# Mutating a minibinder against a helix-turn-helix regulator

The target was a helix-turn-helix transcriptional regulator from a Gemmatimonadota bacterium, possibly one domain of the full protein: MKIRQTSRTGAILEELGHRVERLRLKKNQTIASLADDAGVGTATLQRMEAGEAVNLRTLIRVLRALNRLSDLDHIVPDIEVSPFEISGPRGTPRQRASKG

The starting design was an 86-residue minibinder: SGLSLEEIRALLLEVAAEISKEDPKFKARFERALRENPNALPEMAEIGAENFKKYEVDLEDPIDLKNAMYDVLADYEAREAKRRAQ

A model of the two together, with the target as the first chain:
Amino acid sequence: MKIRQTSRTGAILEELGHRVERLRLKKNQTIASLADDAGVGTATLQRMEAGEAVNLRTLIRVLRALNRLSDLDHIVPDIEVSPFEISGPRGTPRQRASKG
Amino acid sequence: SGLSLEEIRALLLEVAAEISKEDPKFKARFERALRENPNALPEMAEIGAENFKKYEVDLEDPIDLKNAMYDVLADYEAREAKRRAQ
């Protein structure tokens, strides 16, 4: 399934669980082996792969065990903010998010 | 600091009751464990004590507690199956 802006959260969770399962199977790992590598319980990983909600800490552990931790750089990328940003003749430095 | 085994037992009972409201298969598994082994809950508490440390379970996070309870029951059932298989 392709994730789209209109996809419901539950459907996204199911798809992410299936992707975790496919990555695990590509590495020829059992659920028990990946759960042990990630430092999570086997039932926790089973439920994650089935599309149940998990907290961010569990996701990070599983991504690390899959050697996919660098994927986080693409989810919430780091943005370099210049100490001085000038936007032309209106010329105020942007130091904060604009409201509204 | 860490919880006593009695406190863990009480916590697991509370979490199991909450899960049982929404998951009939879990309820049946949990009740069967308690029915078939008078030491089931004490053994689950020992497993819980070990798992809380091993998996760094956040006892203030309901998601962590729910996942931990599922893991405790599964681990208990695996130990029980090994005992029956000799």
């Amino acid at each position: 399934m392709k994730i789209r802006q209109t996809s419901r959260t539950g459907a996204i969770l199911e798809e992410l669980g299936h992707r975790v399962e496919r990555l695990r199977l590509k590495k020829n790992q059992t659920i028990a082996s990946l759960a042990d590598d990630a430092g999570v319980g086997t039932a926790t990983l089973q439920r994650m792969e089935a599309g149940e909600a998990v907290n961010l800490r569990t996701l990070i552990r599983v991504l690390r065990a899959l050697n996919r931790l660098s994927d986080l750089d693409h989810i919430v990328p780091d943005i370099e903010v210049s100490p001085f940003e000038i936007s032309g003749p209106r010329g105020t430095p942007r130091q904060r998010a604009s409201k509204g | 600091s860490g919880l006593s085994l009695e406190e863990i037992r009480a916590l697991l009972l509370e979490v199991a009751a909450e899960i049982s409201k929404e998951d009939p298969k879990f309820k049946a598994r949990f009740e069967r464990a308690l029915r078939e082994n008078p030491n089931a809950l004490p053994e689950m508490a020992e497993i819980g004590a070990e798992n809380f440390k091993k998996y760094e379970v956040d006892l203030e996070d309901p998601i962590d507690l729910k996942n931990a309870m599922y893991d405790v029951l599964a681990d208990y059932e695996a130990r029980e199956a090994k005992r029956r298989a000799q």

The site on the target combined helical residues, including Ala43, Thr44, Arg47, Arg57 and Arg61, with loop residues around Gly41 and Asn55. The binder faced it with the end of helix 3, the following loop and helix 4. All structures and outcomes here were predicted by a model, and none was measured.

Each candidate was built from, and compared with, the best design so far, called the reference.

## Val57 to Trp and Asp64 to Tyr

Per the model, mutating Val57 to Trp and Asp64 to Tyr together probably impaired recognition of the target. In the binder's loop, Val57 had grazed the target's Arg57. On helix 4, Asp64 had formed a salt bridge with that arginine and a hydrogen bond with the target's Asn55.

With both aromatic rings in place, the complex could not be modelled reliably. Added bulk or lost charge might have been responsible, but this candidate could not separate the two mutations.

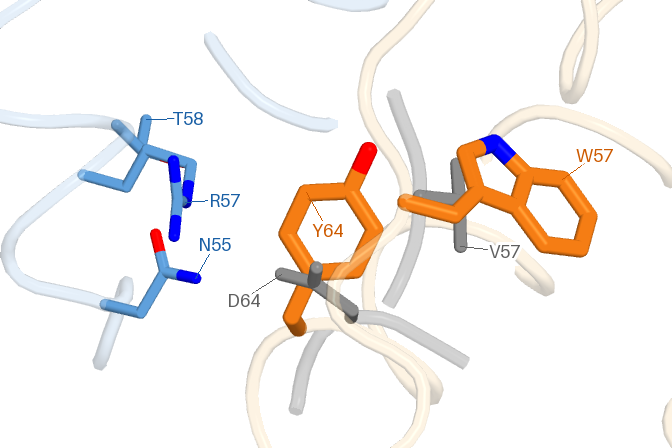
Val57 to Trp and Asp64 to Tyr, with old side chains in gray, new ones in orange and the target's Asn55, Arg57 and Thr58 in blue. Only one of the repeated predictions is pictured each time, with dashes for its possible hydrogen bonds; some don't hold up in repeat predictions, and the text doesn't count them.

## Val57 to Ala

Basically, Val57 to Ala pushed predicted binding downward. The candidate had no dependable placement on the target, and valine's faint contact with the target's Arg57 hardly explained that. Its branched side chain may have helped shape the binder's loop.

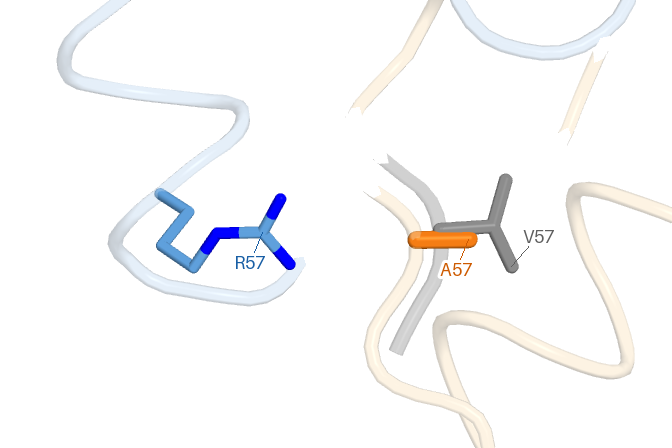
Val57 to Ala, shown with the target's Arg57.

## Tyr70 to Asp

For Tyr70 to Asp, the model's call was worse. The tyrosine on helix 4 had rested against the target's Arg47, and without it the binder's position became uncertain. Aspartate offers an attractive charge, but it is short and probably could not replace the broad face that an aromatic ring presents to arginine.

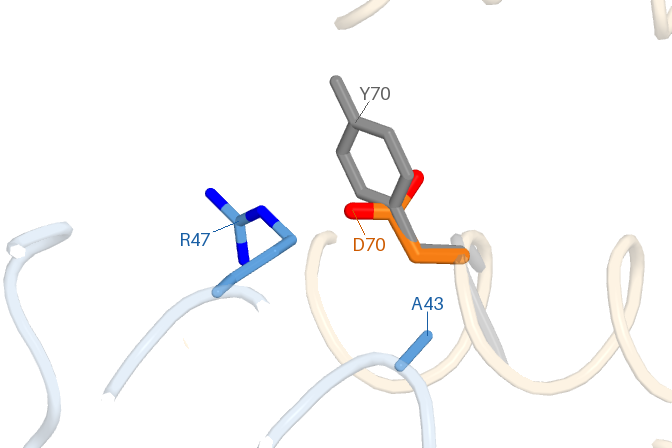
Tyr70 to Asp, overlaid on the reference's pose, with the target's Ala43 and Arg47.

## Glu56 to Asn

For Glu56 to Asn, predicted binding to the target was lower. This loop glutamate had made a salt bridge with the target's Arg61 and a backbone hydrogen bond with its Arg57. No trustworthy complex emerged with asparagine, which is shorter and neutral, suggesting that the charge pairing mattered.

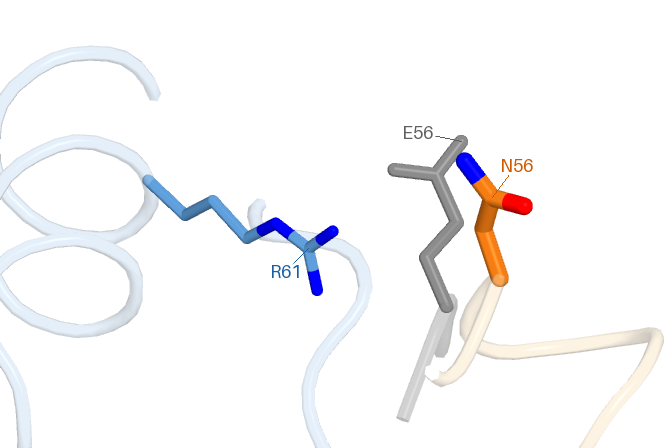
Glu56 to Asn, shown with the target's Arg61.

## Asp64 to Gly

Per the model, Asp64 to Gly probably weakened recognition. Glycine removed the carboxylate that had engaged the target's Asn55 and Arg57, and the binding arrangement was left unresolved. Glycine also tends to destabilize helices, which may have added to the cost.

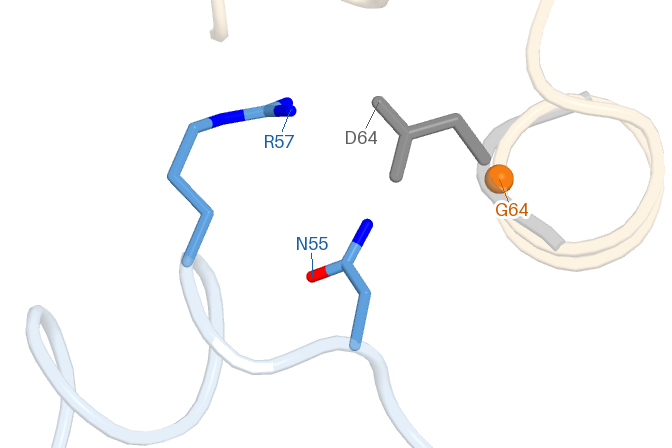
Asp64 to Gly, overlaid on the reference's pose, with the target's Asn55 and Arg57.

## Asp71 to Glu

Asp71 to Glu pushed predicted binding downward. From helix 4, the aspartate had nestled against the target's Gly41 and Ala43, hydrogen bonding to the backbone of Ala43 and Thr44 and to the Thr44 side chain.

The first turn of a helix exposes backbone NH groups that suit a well-placed carboxylate. Glutamate kept the charge but gave no reliable complex, perhaps because its extra carbon overshot those groups.

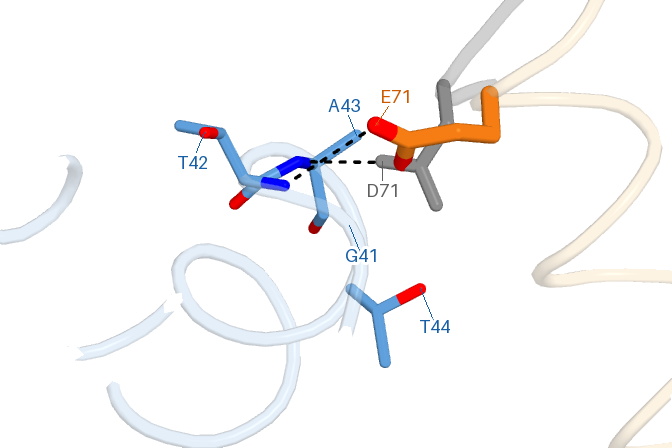
Asp71 to Glu, shown with the target's Gly41, Thr42, Ala43 and Thr44.

## Arg32 to Ala and Ala74 to His

For Arg32 to Ala combined with Ala74 to His, the computed call was better. Position 32, on helix 2, had no lasting contact with the target before or after. On helix 4, Ala74 had only brushed the target's Ala43, whereas histidine lay against both Thr42 and Ala43.

The larger ring plausibly filled unused space, although neither mutation was tried alone to establish its share. This candidate became the reference, carrying both forward.

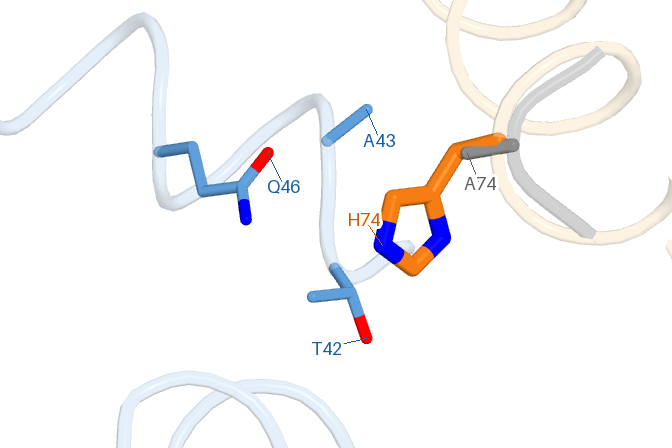
Ala74 to His, shown with the target's Thr42, Ala43 and Gln46.

## Tyr55 to Lys

For Tyr55 to Lys, modelled binding was lower. The binder's tyrosine, on helix 3, had covered the target's Gly39, Val40 and Gly41. Lysine kept the backbone hydrogen bond to the target's Arg61 and still touched Val40 and Gly41, but lost Gly39. Glycines leave the backbone exposed, and a flat ring probably covered that surface better than a narrow, flexible chain.

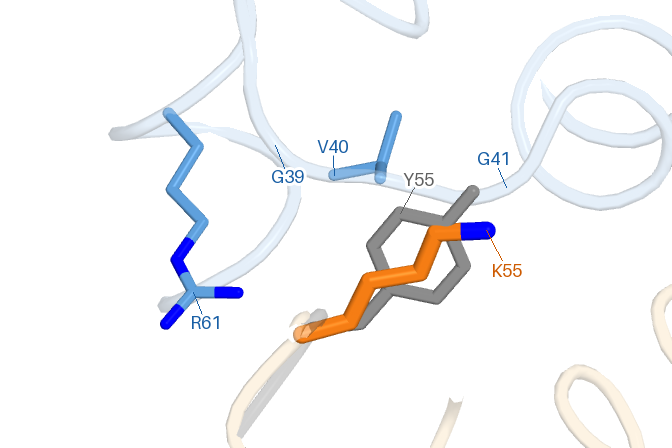
Tyr55 to Lys, shown with the target's Gly39, Val40, Gly41 and Arg61.

## Glu22 to Lys

Per the model, Glu22 to Lys probably enhanced recognition, and by a large margin. Neither side chain at this helix 1 position made a persistent contact with the target, yet the interface shifted. The binder's Ile63 gave up contact with the target's Asn55 and gained Ala53. Its Asn67 acquired a hydrogen bond to the backbone of that alanine, and its Tyr70 acquired one to the target's Arg47.

The charge reversal may have altered how the binder's helices settled, but the contacts did not reveal how. Lys22 joined Ala32 and His74 in the new reference.

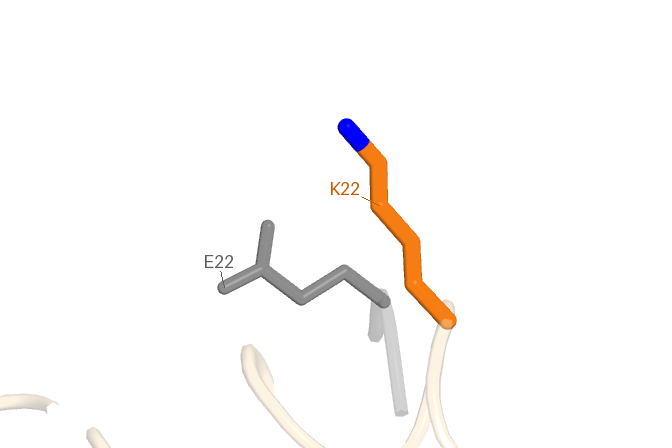
Glu22 to Lys, with no target residue close enough to be drawn.

## Ile63 to Val

Basically, Ile63 to Val pushed predicted binding steeply downward. Isoleucine on helix 4 had fitted against the target's Ala53 and Val54, while valine only skimmed Val54 and Asn55. Hydrogen bonds from the binder's Tyr70 to the target's Arg47, and from its Asp71 to the target's Thr42 backbone, also disappeared. The reach of a single extra carbon seemed to help seat the whole helix.

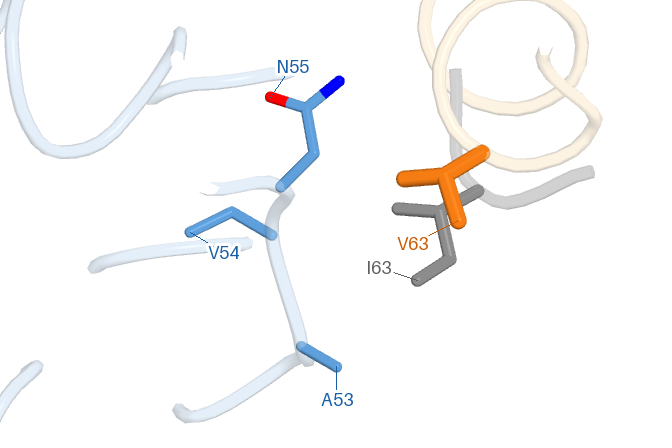
Ile63 to Val, shown with the target's Ala53, Val54 and Asn55.

## Leu41 to Met

The predicted call on Leu41 to Met was worse. Neither residue at this position on the binder's helix 3 engaged the target consistently, so contacts offered no explanation. The more flexible methionine may have disturbed packing within the binder.

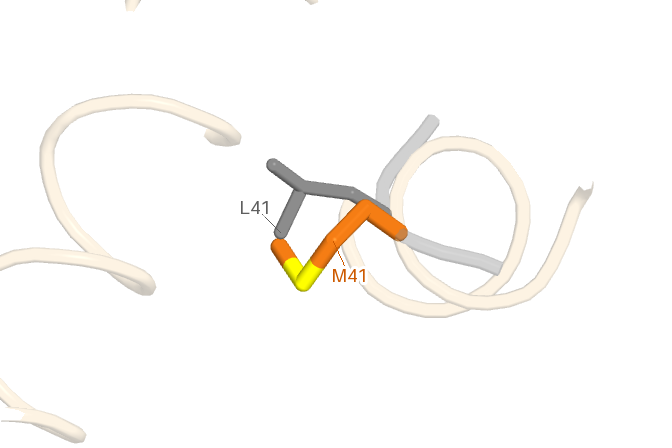
Leu41 to Met, with no target residue close enough to be drawn.

## Arg84 to Lys

For Arg84 to Lys, predicted binding held about steady. The mutation preserved a positive charge near the end of helix 4, where neither side chain maintained contact with the target. A salt bridge appeared between the binder's Glu56 and the target's Arg57, but brought no clear advantage, and the reference kept Arg84.

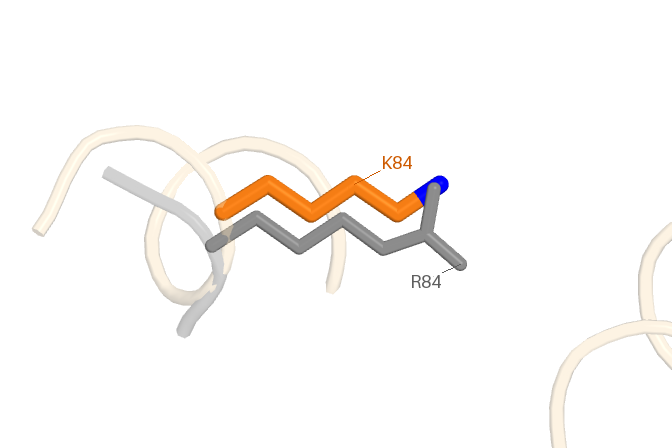
Arg84 to Lys, with no target residue close enough to be drawn.

## Lys53 to Glu

Per the model, Lys53 to Glu probably impaired recognition severely. This position on the binder's helix 3 had no regular partner on the target in either form, although the hydrogen bond from the binder's Tyr70 to the target's Arg47 was lost. The cause was unclear, but extra negative charge was evidently no guarantee of improvement against an arginine-rich site.

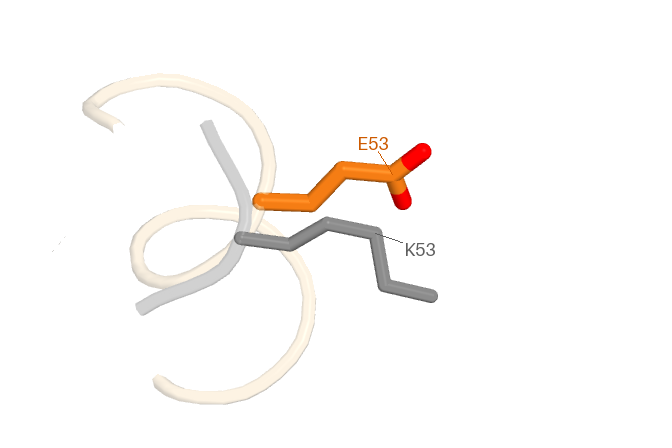
Lys53 to Glu, with no target residue close enough to be drawn.

## Tyr55 to Gln and Asp71 to Asn

Together, Tyr55 to Gln and Asp71 to Asn pushed expected binding sharply downward. Glutamine retained contact with the target's Val40 and the backbone hydrogen bond to its Arg61, but lost both Gly39 and Gly41. Asparagine preserved most of the aspartate's contacts, except a hydrogen bond to the target's Thr42 backbone. The binder's Tyr70 also lost its hydrogen bond to the target's Arg47.

Removing the ring or neutralizing the carboxylate could each have hurt, and the pair left their shares unresolved.

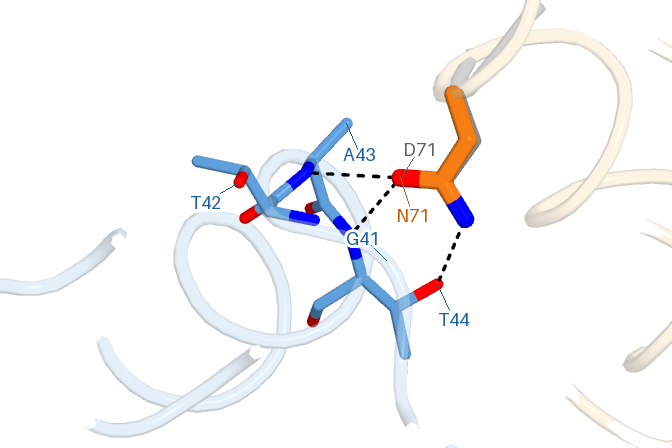
Asp71 to Asn, shown with the target's Gly41, Thr42, Ala43 and Thr44.

## Asp64 to Tyr

For Asp64 to Tyr on its own, the model's call was much worse. With the aspartate's links to the target's Asn55 and Arg57 removed, the binder again could not be placed with confidence. Since both tiny glycine and bulky tyrosine had fared poorly here, the simplest inference was that the position needed its carboxylate.

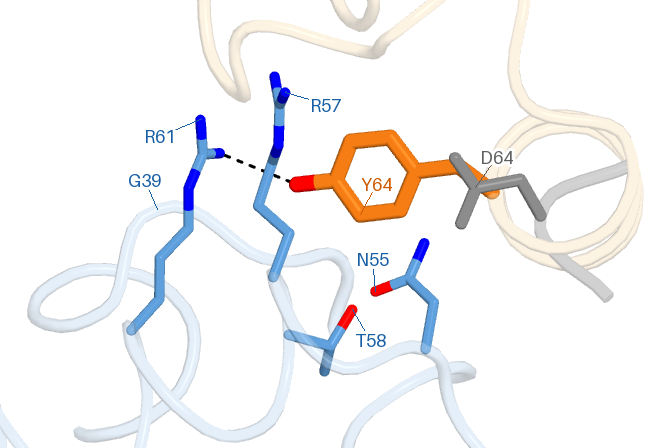
Asp64 to Tyr, shown with the target's Gly39, Asn55, Arg57, Thr58 and Arg61.

## Glu56 to Lys and Val57 to Ile

For Glu56 to Lys with Val57 to Ile, computed binding was far lower. Lysine kept the backbone hydrogen bond to the target's Arg57 but lost the salt bridge to its Arg61. Isoleucine did not maintain valine's light touch on the target's Arg57, and the binder's Ile63 lost contact with the target's Ala53.

Losing the acidic side chain was a plausible cause, consistent with Glu56 to Asn, though the isoleucine could also have contributed.

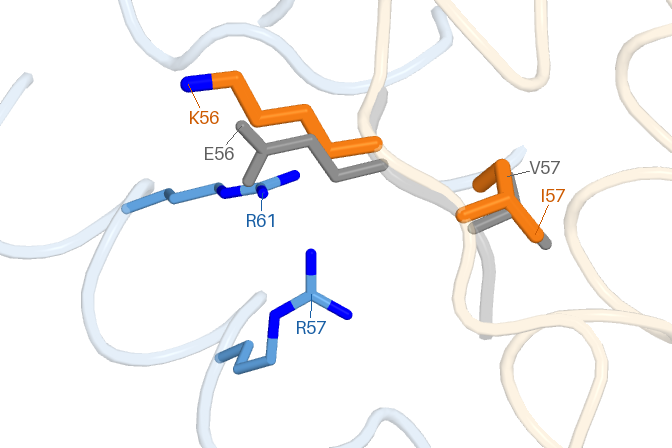
Glu56 to Lys and Val57 to Ile, shown with the target's Arg57 and Arg61.

## Tyr55 to Gln

Per the model, Tyr55 to Gln alone probably impaired recognition greatly. Glutamine again kept the target's Val40 and the backbone bond to Arg61 while uncovering Gly39 and Gly41. The binder's Ile63 lost the target's Ala53, and its Tyr70 lost the hydrogen bond to the target's Arg47. A new salt bridge from the binder's Lys54 to the target's Asp36 did not compensate.

Replacing the tyrosine was thus enough for a large predicted loss, leaving the effect of Asp71 to Asn in the earlier pair unknown.

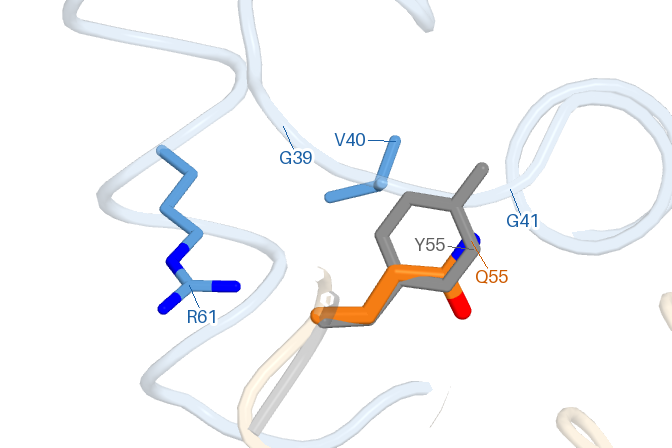
Tyr55 to Gln, shown with the target's Gly39, Val40, Gly41 and Arg61.

## The resulting design

The best design overall carried Glu22 to Lys, Arg32 to Ala and Ala74 to His. It was predicted to bind far better than the start, with a confidently modelled interface.

Its sequence was: SGLSLEEIRALLLEVAAEISKKDPKFKARFEAALRENPNALPEMAEIGAENFKKYEVDLEDPIDLKNAMYDVLHDYEAREAKRRAQ

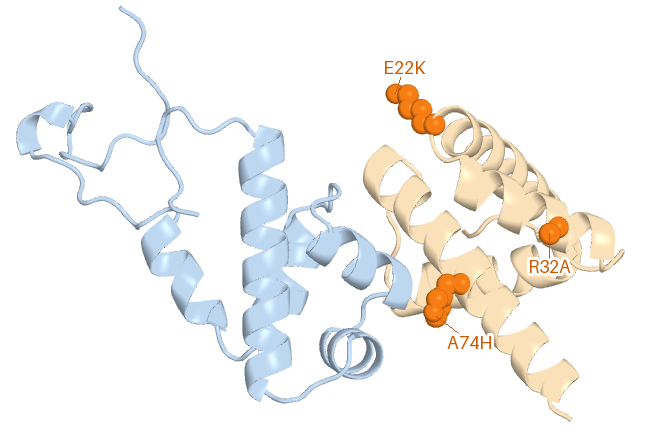
The whole final complex, with the target in pale blue, the binder in pale orange and side chains that differ from the start as orange spheres.

## What this target wants from a binder

The predictions favored acidic side chains at three binder positions: Glu56 opposite the target's Arg61, Asp64 between its Asn55 and Arg57, and a short Asp71 at the helix start formed by its Thr42, Ala43 and Thr44. The binder's Asp61 and Asn67 added hydrogen bonds but were never varied.

They also favored close shape matching: an aromatic Tyr55 over the target's Gly39 to Gly41, an aromatic Tyr70 along its Arg47, and a full-length hydrophobic Ile63 against its Ala53 and Val54. His74 added contact with the target's Thr42 and Ala43, though its benefit was seen only alongside Ala32. Away from the interface, the model preferred lysine to glutamate at binder positions 22 and 53, and leucine to methionine at 41.

The changes to avoid, by these predictions, were removing the interface carboxylates, replacing the tyrosine rings, lengthening Asp71 and shrinking Val57 or Ile63. Even a difference of one carbon could be costly where the fit was close.